Interviewer: The target is a cyclase/dehydrase from Prosthecochloris, possibly just one domain of it.

Its sequence is: MSKQHLLYTQQIAAGIDTVWEFFSNPMNLERITPPDLHFTVTGGFDDSGSLYEGMEISYTLFPMWNVPVGWVTSITRVDKPLMFEDEQKEGPYEYWRHKHLFREVSGGVEMTDIIDYRLPYGALGELLDFLVINQRLDQVFRYRKKKINEIFELKQTA

The starting binder, a 66-residue minibinder, is: DKLERLLEAAREGAEKLAAKNPELAIRIAEGFLDYAEENPDDDDVNDEHSQVLKTVFEEYLEKVNQ

Predicted complex (target, then binder):
């Protein structure tokens, strides 16, 4: 049925390997997610922080209204250091795919997040998405952009 | 007519959600209704589509509390 498409782009003043290492480590996602979501990686990572195709990552969060959600993501494609893609294997969406793109530009890296998603339960899901959820996702990604800028600006000045 | 079809379709969705995860259905229903009550001037909570959600979620919560 109706898929939603989100696209967010930002420029990061750092080298592409540094950017890759940050975003390819699931433990860093907690640092760029709004604290009220209580985002926690619960499994599927290892201390090396290396992604691979077929890797499954489990986490929990409270996306809104104190609703607890468990989520399992599968890494479906890795083309280091230019892109990786993940899809929801288990979770609240009928469909969720997230592409992470990195391109060297003058002065740093252009990072692009492309998200395609659809909520389940027919008209109920479509109404919730239209009224609340799409806007909440936008808020999450605006917070993410702000935190990424703070993190990489501190690394530059230190 | 179209609004009635939307309402019935939303009820069907709520029934599927409740059958799969009744605790989540309660949390979502309460969350939306609380959000709507806390934001009475928000255009999103005052339109006909929001009234469909309010109706469906109120019906579900009343059913659960019986």
């Amino acid at each position: 049925m109706s898929k939603q498409h989100l696209l967010y782009t930002q420029q990061i003043a750092a080298g592409i390997d540094t950017v890759w290492e940050f975003f390819s480590n699931p433990m860093n996602l907690e640092r760029i997610t709004p604290p009220d979501l209580h985002f926690t990686v619960t499994g599927g990572f290892d201390d090396s922080g290396s992604l691979y195709e077929g890797m499954e990552i489990s986490y929990t969060l409270f996306p809104m209204w104190n609703v607890p959600v468990g989520w399992v993501t599968s890494i479906t494609r890795v083309d280091k250091p230019l892109m990786f893609e993940d899809e929801q294997k288990e979770g609240p969406y009928e469909y969720w795919r997230h592409k992470h793109l990195f391109r060297e530009v003058s002065g740093g890296v252009e990072m692009t997040d492309i998200i395609d998603y659809r909520l389940p339960y027919g008209a109920l899901g479509e109404l919730l998405d239209f009224l609340v959820i799409n806007q909440r996702l936008d808020q999450v990604f605006r917070y993410r952009k702000k935190k990424i800028n703070e993190i990489f600006e501190l690394k530059q000045t230190a | 007519d179209k609004l009635e079809r939307l309402l019935e379709a939303a009820r069907e969705g709520a029934e599927k959600l409740a059958a799969k995860n009744p605790e989540l259905a309660i949390r979502i229903a309460e969350g939306f209704l609380d959000y709507a009550e806390e934001n009475p001037d928000d255009d999103d909570v005052n339109d006909e589509h929001s009234q469909v959600l309010k109706t469906v979620f109120e019906e579900y919560l009343e059913k659960v509390n019986q």

What is the site like?

Designer: It is mostly hydrophobic. A helical stretch of the target presents A123, L124, L127, L128, F130, L131, V132 and Q135, while loops supply Y121 and W65 through P68. The binder's first helix meets Y121 and L127, its second covers W65, L131 and V132, and its third lies along the leucines. All structures and binding effects here are computed, not measured, and may be mistaken.

Interviewer: Changes are in the binder, and each mutant is compared with the incumbent, the best design so far. What does H49→K do?

Designer: Predicted affinity increases greatly. In the third helix, H49 meets only the target's L127, whereas lysine also reaches F130 and L131. Its long carbon chain probably lies across them while the charged tip stays in water. Elsewhere, the binder's Y35 picks up V132 and its N46 picks up L131. This becomes the incumbent.

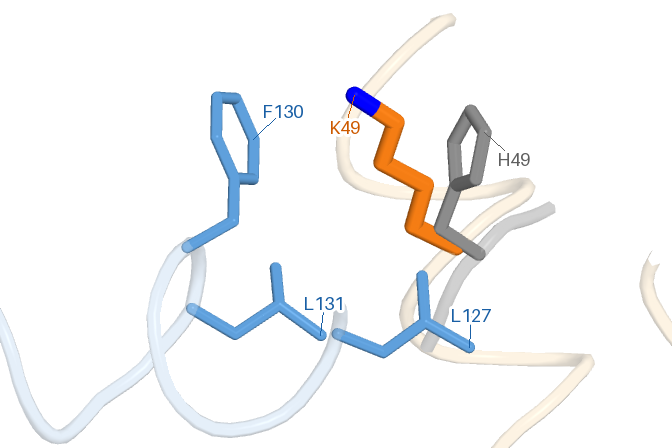
H49→K beside target L127, F130 and L131, with the old side chain gray, the new one orange and target residues blue. Only one of the repeated predictions is pictured each time, with dashes for its possible hydrogen bonds; a bond that most other predictions lack is treated as absent in the text.

Interviewer: And N46→R?

Designer: There is a large decrease in predicted affinity. N46, in the third helix, rests against the target's L131, but arginine finds no lasting partner in this mutant. The binder's Y35 also loses V132, so the disturbance seems to spread. The change is dropped.

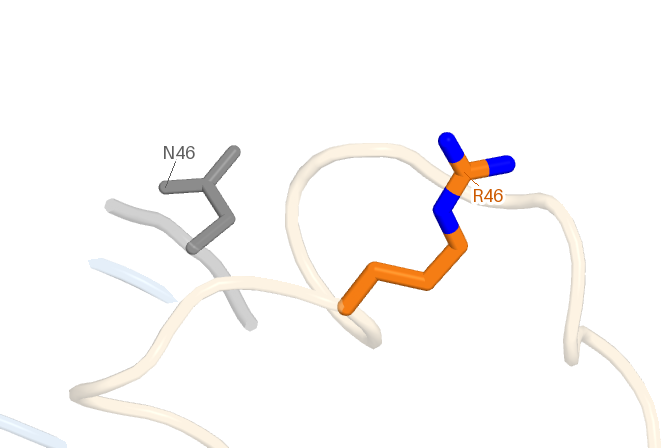
N46→R, with the old binder laid onto the new pose and no target residue close enough to draw.

Interviewer: What about A10→L + K16→D + R27→L?

Designer: Predicted affinity decreases sharply, with no reliable bound arrangement. In the incumbent, first-helix A10 grazes the target's A123, L124 and L127, K16 lies against Y121, and second-helix R27 hydrogen-bonds to the backbone of N66. Leucine may crowd position 10, aspartate has less reach than lysine, and a leucine side chain cannot make that bond. Any could be responsible.

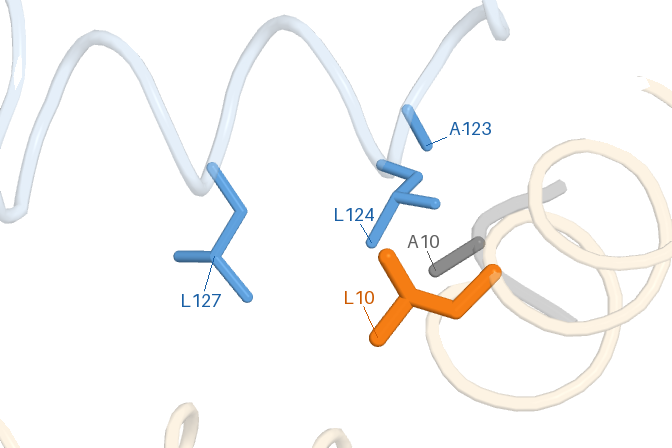
A10→L beside target A123, L124 and L127.

Interviewer: How does A10→E + R27→G + Y35→N fare?

Designer: It brings a steep decrease in predicted affinity, and its placement is uncertain. Glutamate puts a charge near the target's leucines, glycine removes the side chain that bonds to N66, and asparagine replaces the second-helix ring covering W65 and V132. Each is a plausible cost, but they cannot be separated.

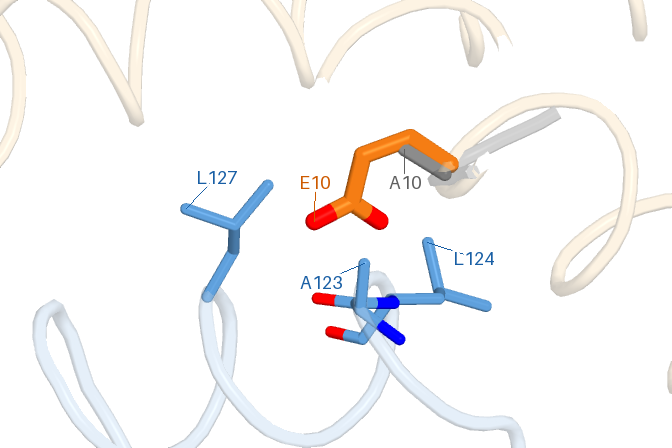
A10→E near target A123, L124 and L127, with the mutant laid onto the earlier design's pose.

Interviewer: Take L6→K + R27→H + D41→K.

Designer: Predicted affinity is about unchanged. First-helix position 6 lets go of the target's L127. H27 trades the N66 bond for contact with V67 and P68, and K41, in a binder loop, brushes L131 where aspartate had no steady partner. The binder's I28 gains L128, and N46 shifts from L131 to F130. Gains and losses may cancel, and the incumbent stays.

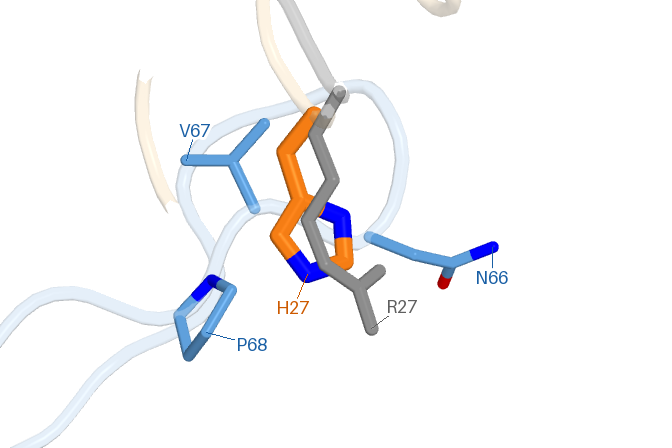
R27→H beside target N66, V67 and P68.

Interviewer: What happens with I28→V + G31→K + F57→R?

Designer: Predicted affinity decreases heavily, and no dependable complex emerges. In the second helix, I28 sits at the fringe of the target's W65 and L128, and G31 skims W65. Third-helix F57 covers L124 and L128. Charging that greasy contact could be costly, as could fitting lysine into glycine's space or shortening I28.

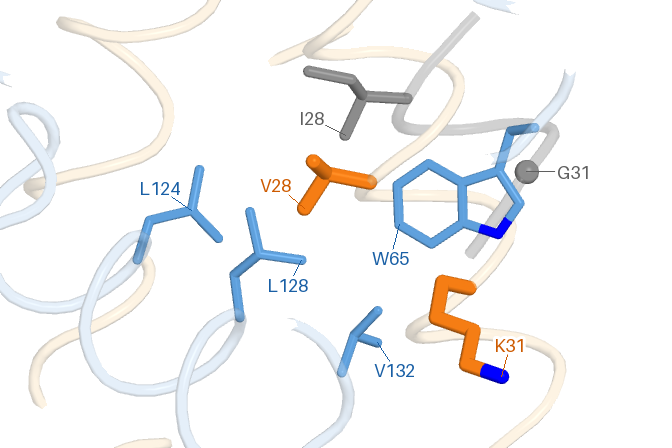
I28→V and G31→K with target W65, L124, L128 and V132.

Interviewer: And L17→M + N46→R + S50→T?

Designer: Predicted affinity increases. First-helix M17 keeps leucine's contacts with the target's Y121 and L124, and third-helix T50 only brushes L131, as serine did. R46 now lies against F130 and L131 and hydrogen-bonds to the L131 backbone. All three changes enter the incumbent.

Interviewer: How does that square with N46→R alone?

Designer: Arginine's effect evidently depends on context. A companion change may help seat it, though the contacts don't show how, so the credit belongs to the combination.

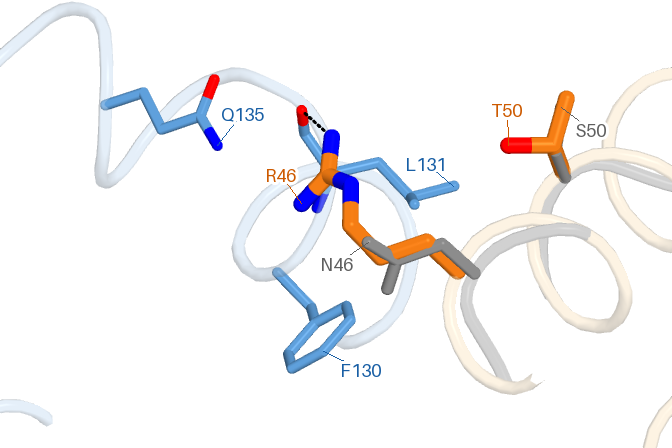
N46→R and S50→T with target F130, L131 and Q135.

Interviewer: What comes of R11→K + R27→M + D44→K?

Designer: A decrease in predicted affinity. First-helix position 11 has no steady target contact either way. M27 keeps P68 and adds V67 but gives up the N66 bond. Third-helix K44, unlike the aspartate, reaches L131 and bonds to the F130 backbone. Meanwhile the binder's R46 loses its F130 contact and L131 bond, and A14 loses L124. K44 may be competing with R46. None of this is kept.

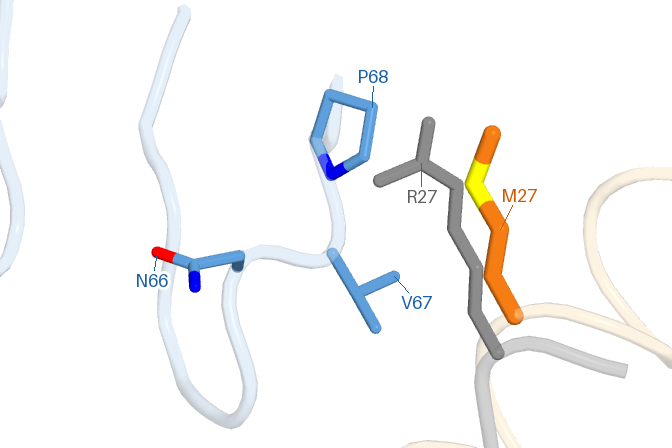
R27→M beside target N66, V67 and P68.

Interviewer: How about I26→T?

Designer: Predicted affinity holds roughly level. Neither residue at this second-helix position engages the target, which probably explains the tolerance. Elsewhere, the binder's R27 gains V67, I28 gains W65 and R46 bonds to the F130 backbone, without apparent benefit. The incumbent keeps I26.

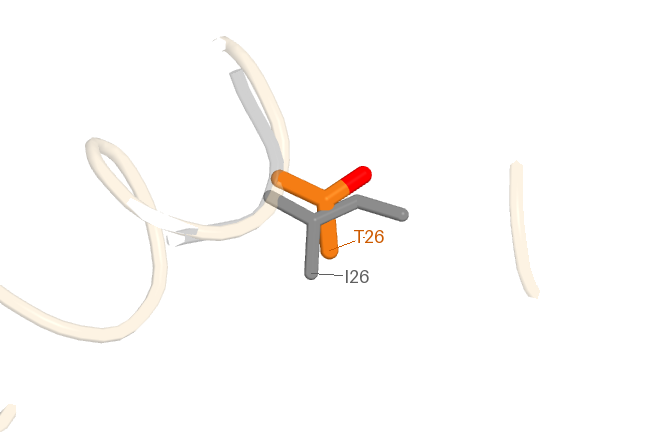
I26→T, with no target residue close enough to draw.

Interviewer: What does K49→D do?

Designer: It decreases predicted affinity. Aspartate still meets the target's L127 and L131 but loses F130, and a new bond from the binder's R46 to the F130 backbone does not compensate. The shorter chain likely covers less and holds its charge closer to hydrophobic surface. Lysine stays.

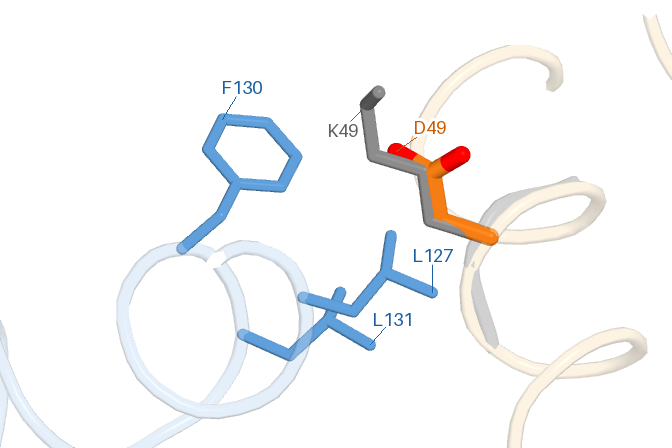
K49→D beside target L127, F130 and L131.

Interviewer: And R11→K + L24→I + D47→K?

Designer: Here predicted affinity increases. Second-helix L24 meets the target's V67, and isoleucine adds P68, perhaps because its branching suits that loop. Positions 11 and 47, the latter in the third helix, make no steady target contact before or after. The binder's R46 gains the F130 backbone bond, while V52 loses L127 and L53 loses L131. No single change can claim the improvement, and all three join the incumbent.

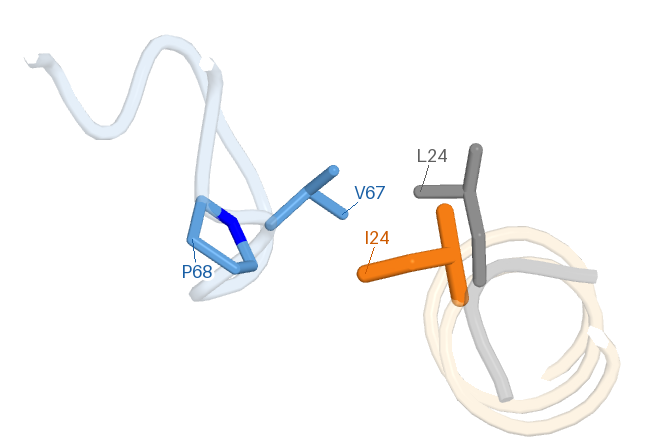
L24→I beside target V67 and P68.

Interviewer: What about M17→F?

Designer: Predicted affinity decreases drastically, leaving no trustworthy pose. Methionine nestles against the target's Y121 and L124, as leucine did before it. Phenylalanine is also hydrophobic, so the likely trouble is shape: a broad, rigid ring may not fit there. M17 is retained.

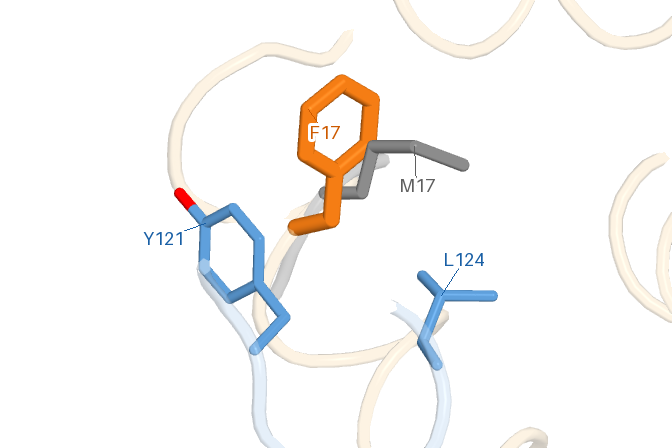
M17→F beside target Y121 and L124.

Interviewer: How does R27→W + G31→I + R46→W turn out?

Designer: The decrease in predicted affinity is large, and the binder cannot be placed with confidence. The changes replace the arginines that bond to the target's backbone at N66, F130 and L131, and add a branched side chain beside W65. Crowding and lost bonds are both plausible causes.

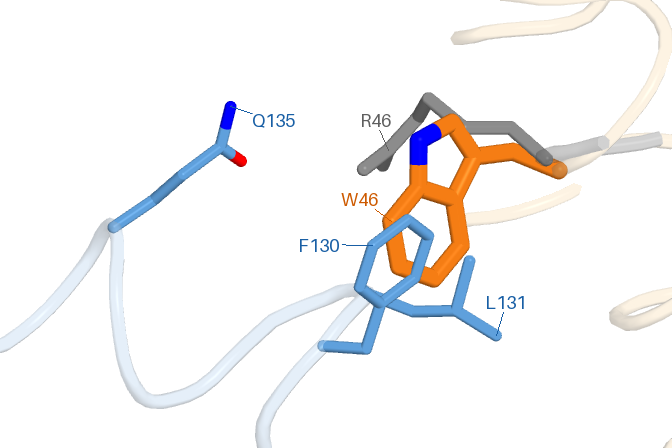
R46→W near target F130, L131 and Q135, with the mutant laid onto the earlier design's pose.

Interviewer: Consider I24→A + R27→Y + L53→M.

Designer: Predicted affinity decreases. Alanine no longer reaches the target's V67 and P68, and Y27 merely grazes W65 and V67 instead of bonding to N66. Third-helix M53 adds L124 and L131 to leucine's contacts with L127 and L128. That wider coverage apparently cannot offset the losses at the loop, so the incumbent stands.

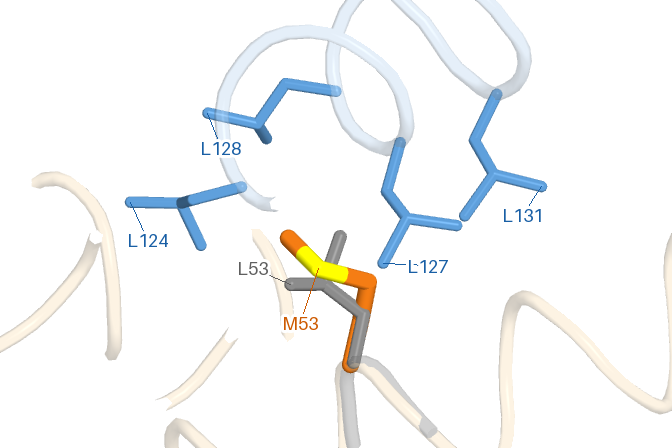
L53→M among target L124, L127, L128 and L131.

Interviewer: And G31→F + R46→G + F57→L?

Designer: This one greatly decreases predicted affinity and yields no convincing complex. Position 31 gains a ring close to the target's W65, position 46 loses the side chain that holds F130 and L131, and position 57 shrinks over L124 and L128. Glycine can also loosen a helix. Which matters most is unclear.

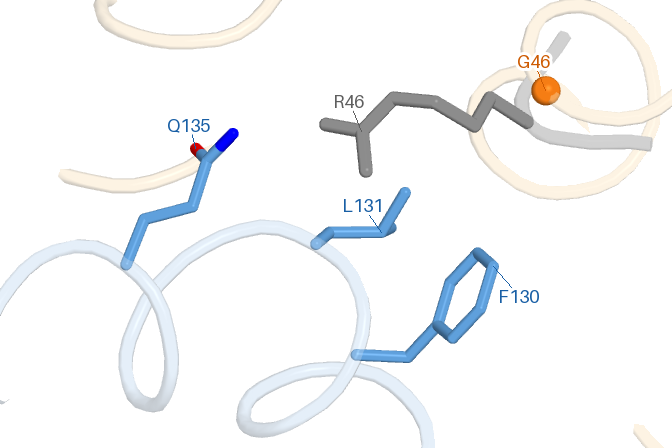
R46→G near target F130, L131 and Q135, with the mutant laid onto the earlier design's pose.

Interviewer: What happens with M17→L?

Designer: Predicted affinity stays much the same. Restoring leucine preserves the contacts with the target's Y121 and L124, so either medium-sized hydrophobic chain seems to serve. It also hints that methionine contributed little to the earlier combined gain. The incumbent keeps M17.

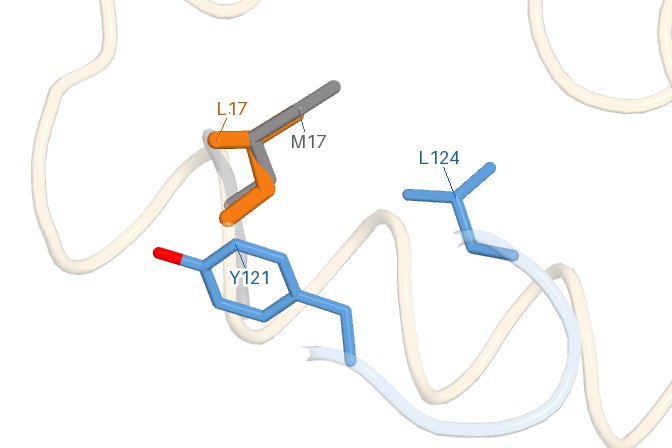
M17→L beside target Y121 and L124.

Interviewer: How about I24→L + R46→D + K49→E?

Designer: Predicted affinity decreases. L24 loses the target's P68 and only skims V67. D46 stays against F130 and L131 but cannot donate arginine's hydrogen bonds, while E49 keeps lysine's partners. The binder's V52 and L53 regain L127 and L131 respectively, and A14 loses L124. The missing bonds, looser loop contact or reversed charges could each contribute. The set is dropped.

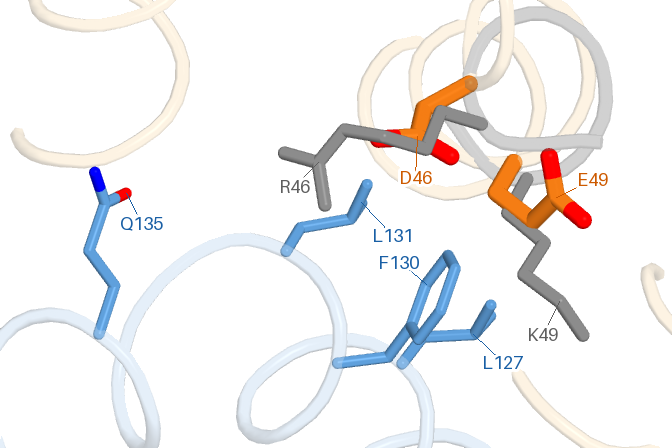
K49→E and R46→D with target L127, F130, L131 and Q135.

Interviewer: And A9→F + I28→L + K49→I?

Designer: Predicted affinity decreases markedly, with no well-defined binding position. First-helix A9, which just brushes the target's A123, becomes much bulkier. Position 28 changes shape against L128, and a shorter, branched chain replaces the lysine spanning L127, F130 and L131. Poor fit is plausible at any of them.

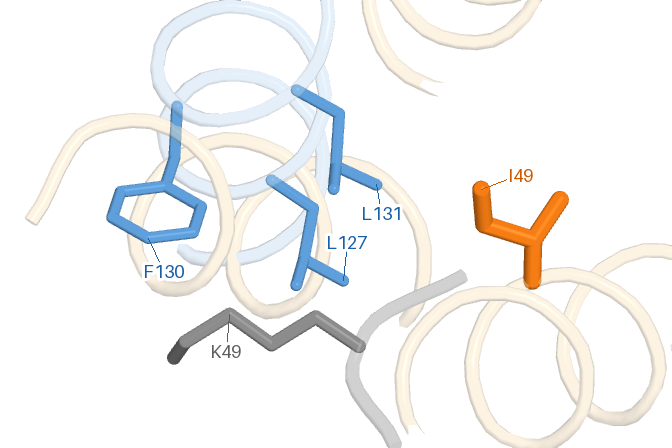
K49→I near target L127, F130 and L131, with the mutant laid onto the earlier design's pose.

Interviewer: Which design is best overall?

Designer: The incumbent carrying R11→K + L17→M + L24→I + N46→R + D47→K + H49→K + S50→T. Its predicted affinity is far above the starting binder's, and its interface is modelled with confidence.

Its sequence is: DKLERLLEAAKEGAEKMAAKNPEIAIRIAEGFLDYAEENPDDDDVRKEKTQVLKTVFEEYLEKVNQ

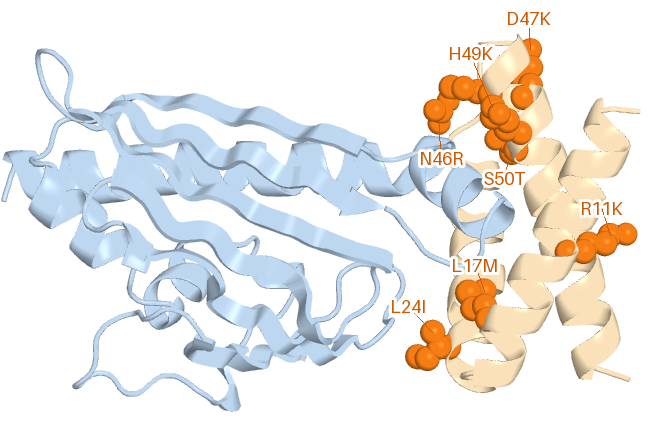
The final complex, with the target pale blue, the binder pale orange and side chains that differ from the start as orange spheres.

Interviewer: So what does this target want from a binder?

Designer: The predictions favor closely fitted hydrophobic cover, edged by long polar side chains. The binder's L6, A14, I28, L53 and F57 cover the target's leucines, aromatic F32 and Y35 meet W65 and V132, and K16 lies against Y121. These are supported mainly by their contacts, since none is changed alone.

The clearest preferences are lysine at binder position 49, spanning the target's L127, F130 and L131, and methionine or leucine at 17. In combination, the predictions also favor isoleucine at 24, against V67 and P68, and arginine at 46, bonding to the F130 and L131 backbone, although arginine is unfavorable when introduced alone. R27 bonds to N66, but a mutant with histidine there holds level.

They argue against phenylalanine at 17 and aspartate at 49. More tentatively, since the evidence comes from combined changes, they favor keeping positions 9, 10 and 31 small and preserving the rings at 35 and 57.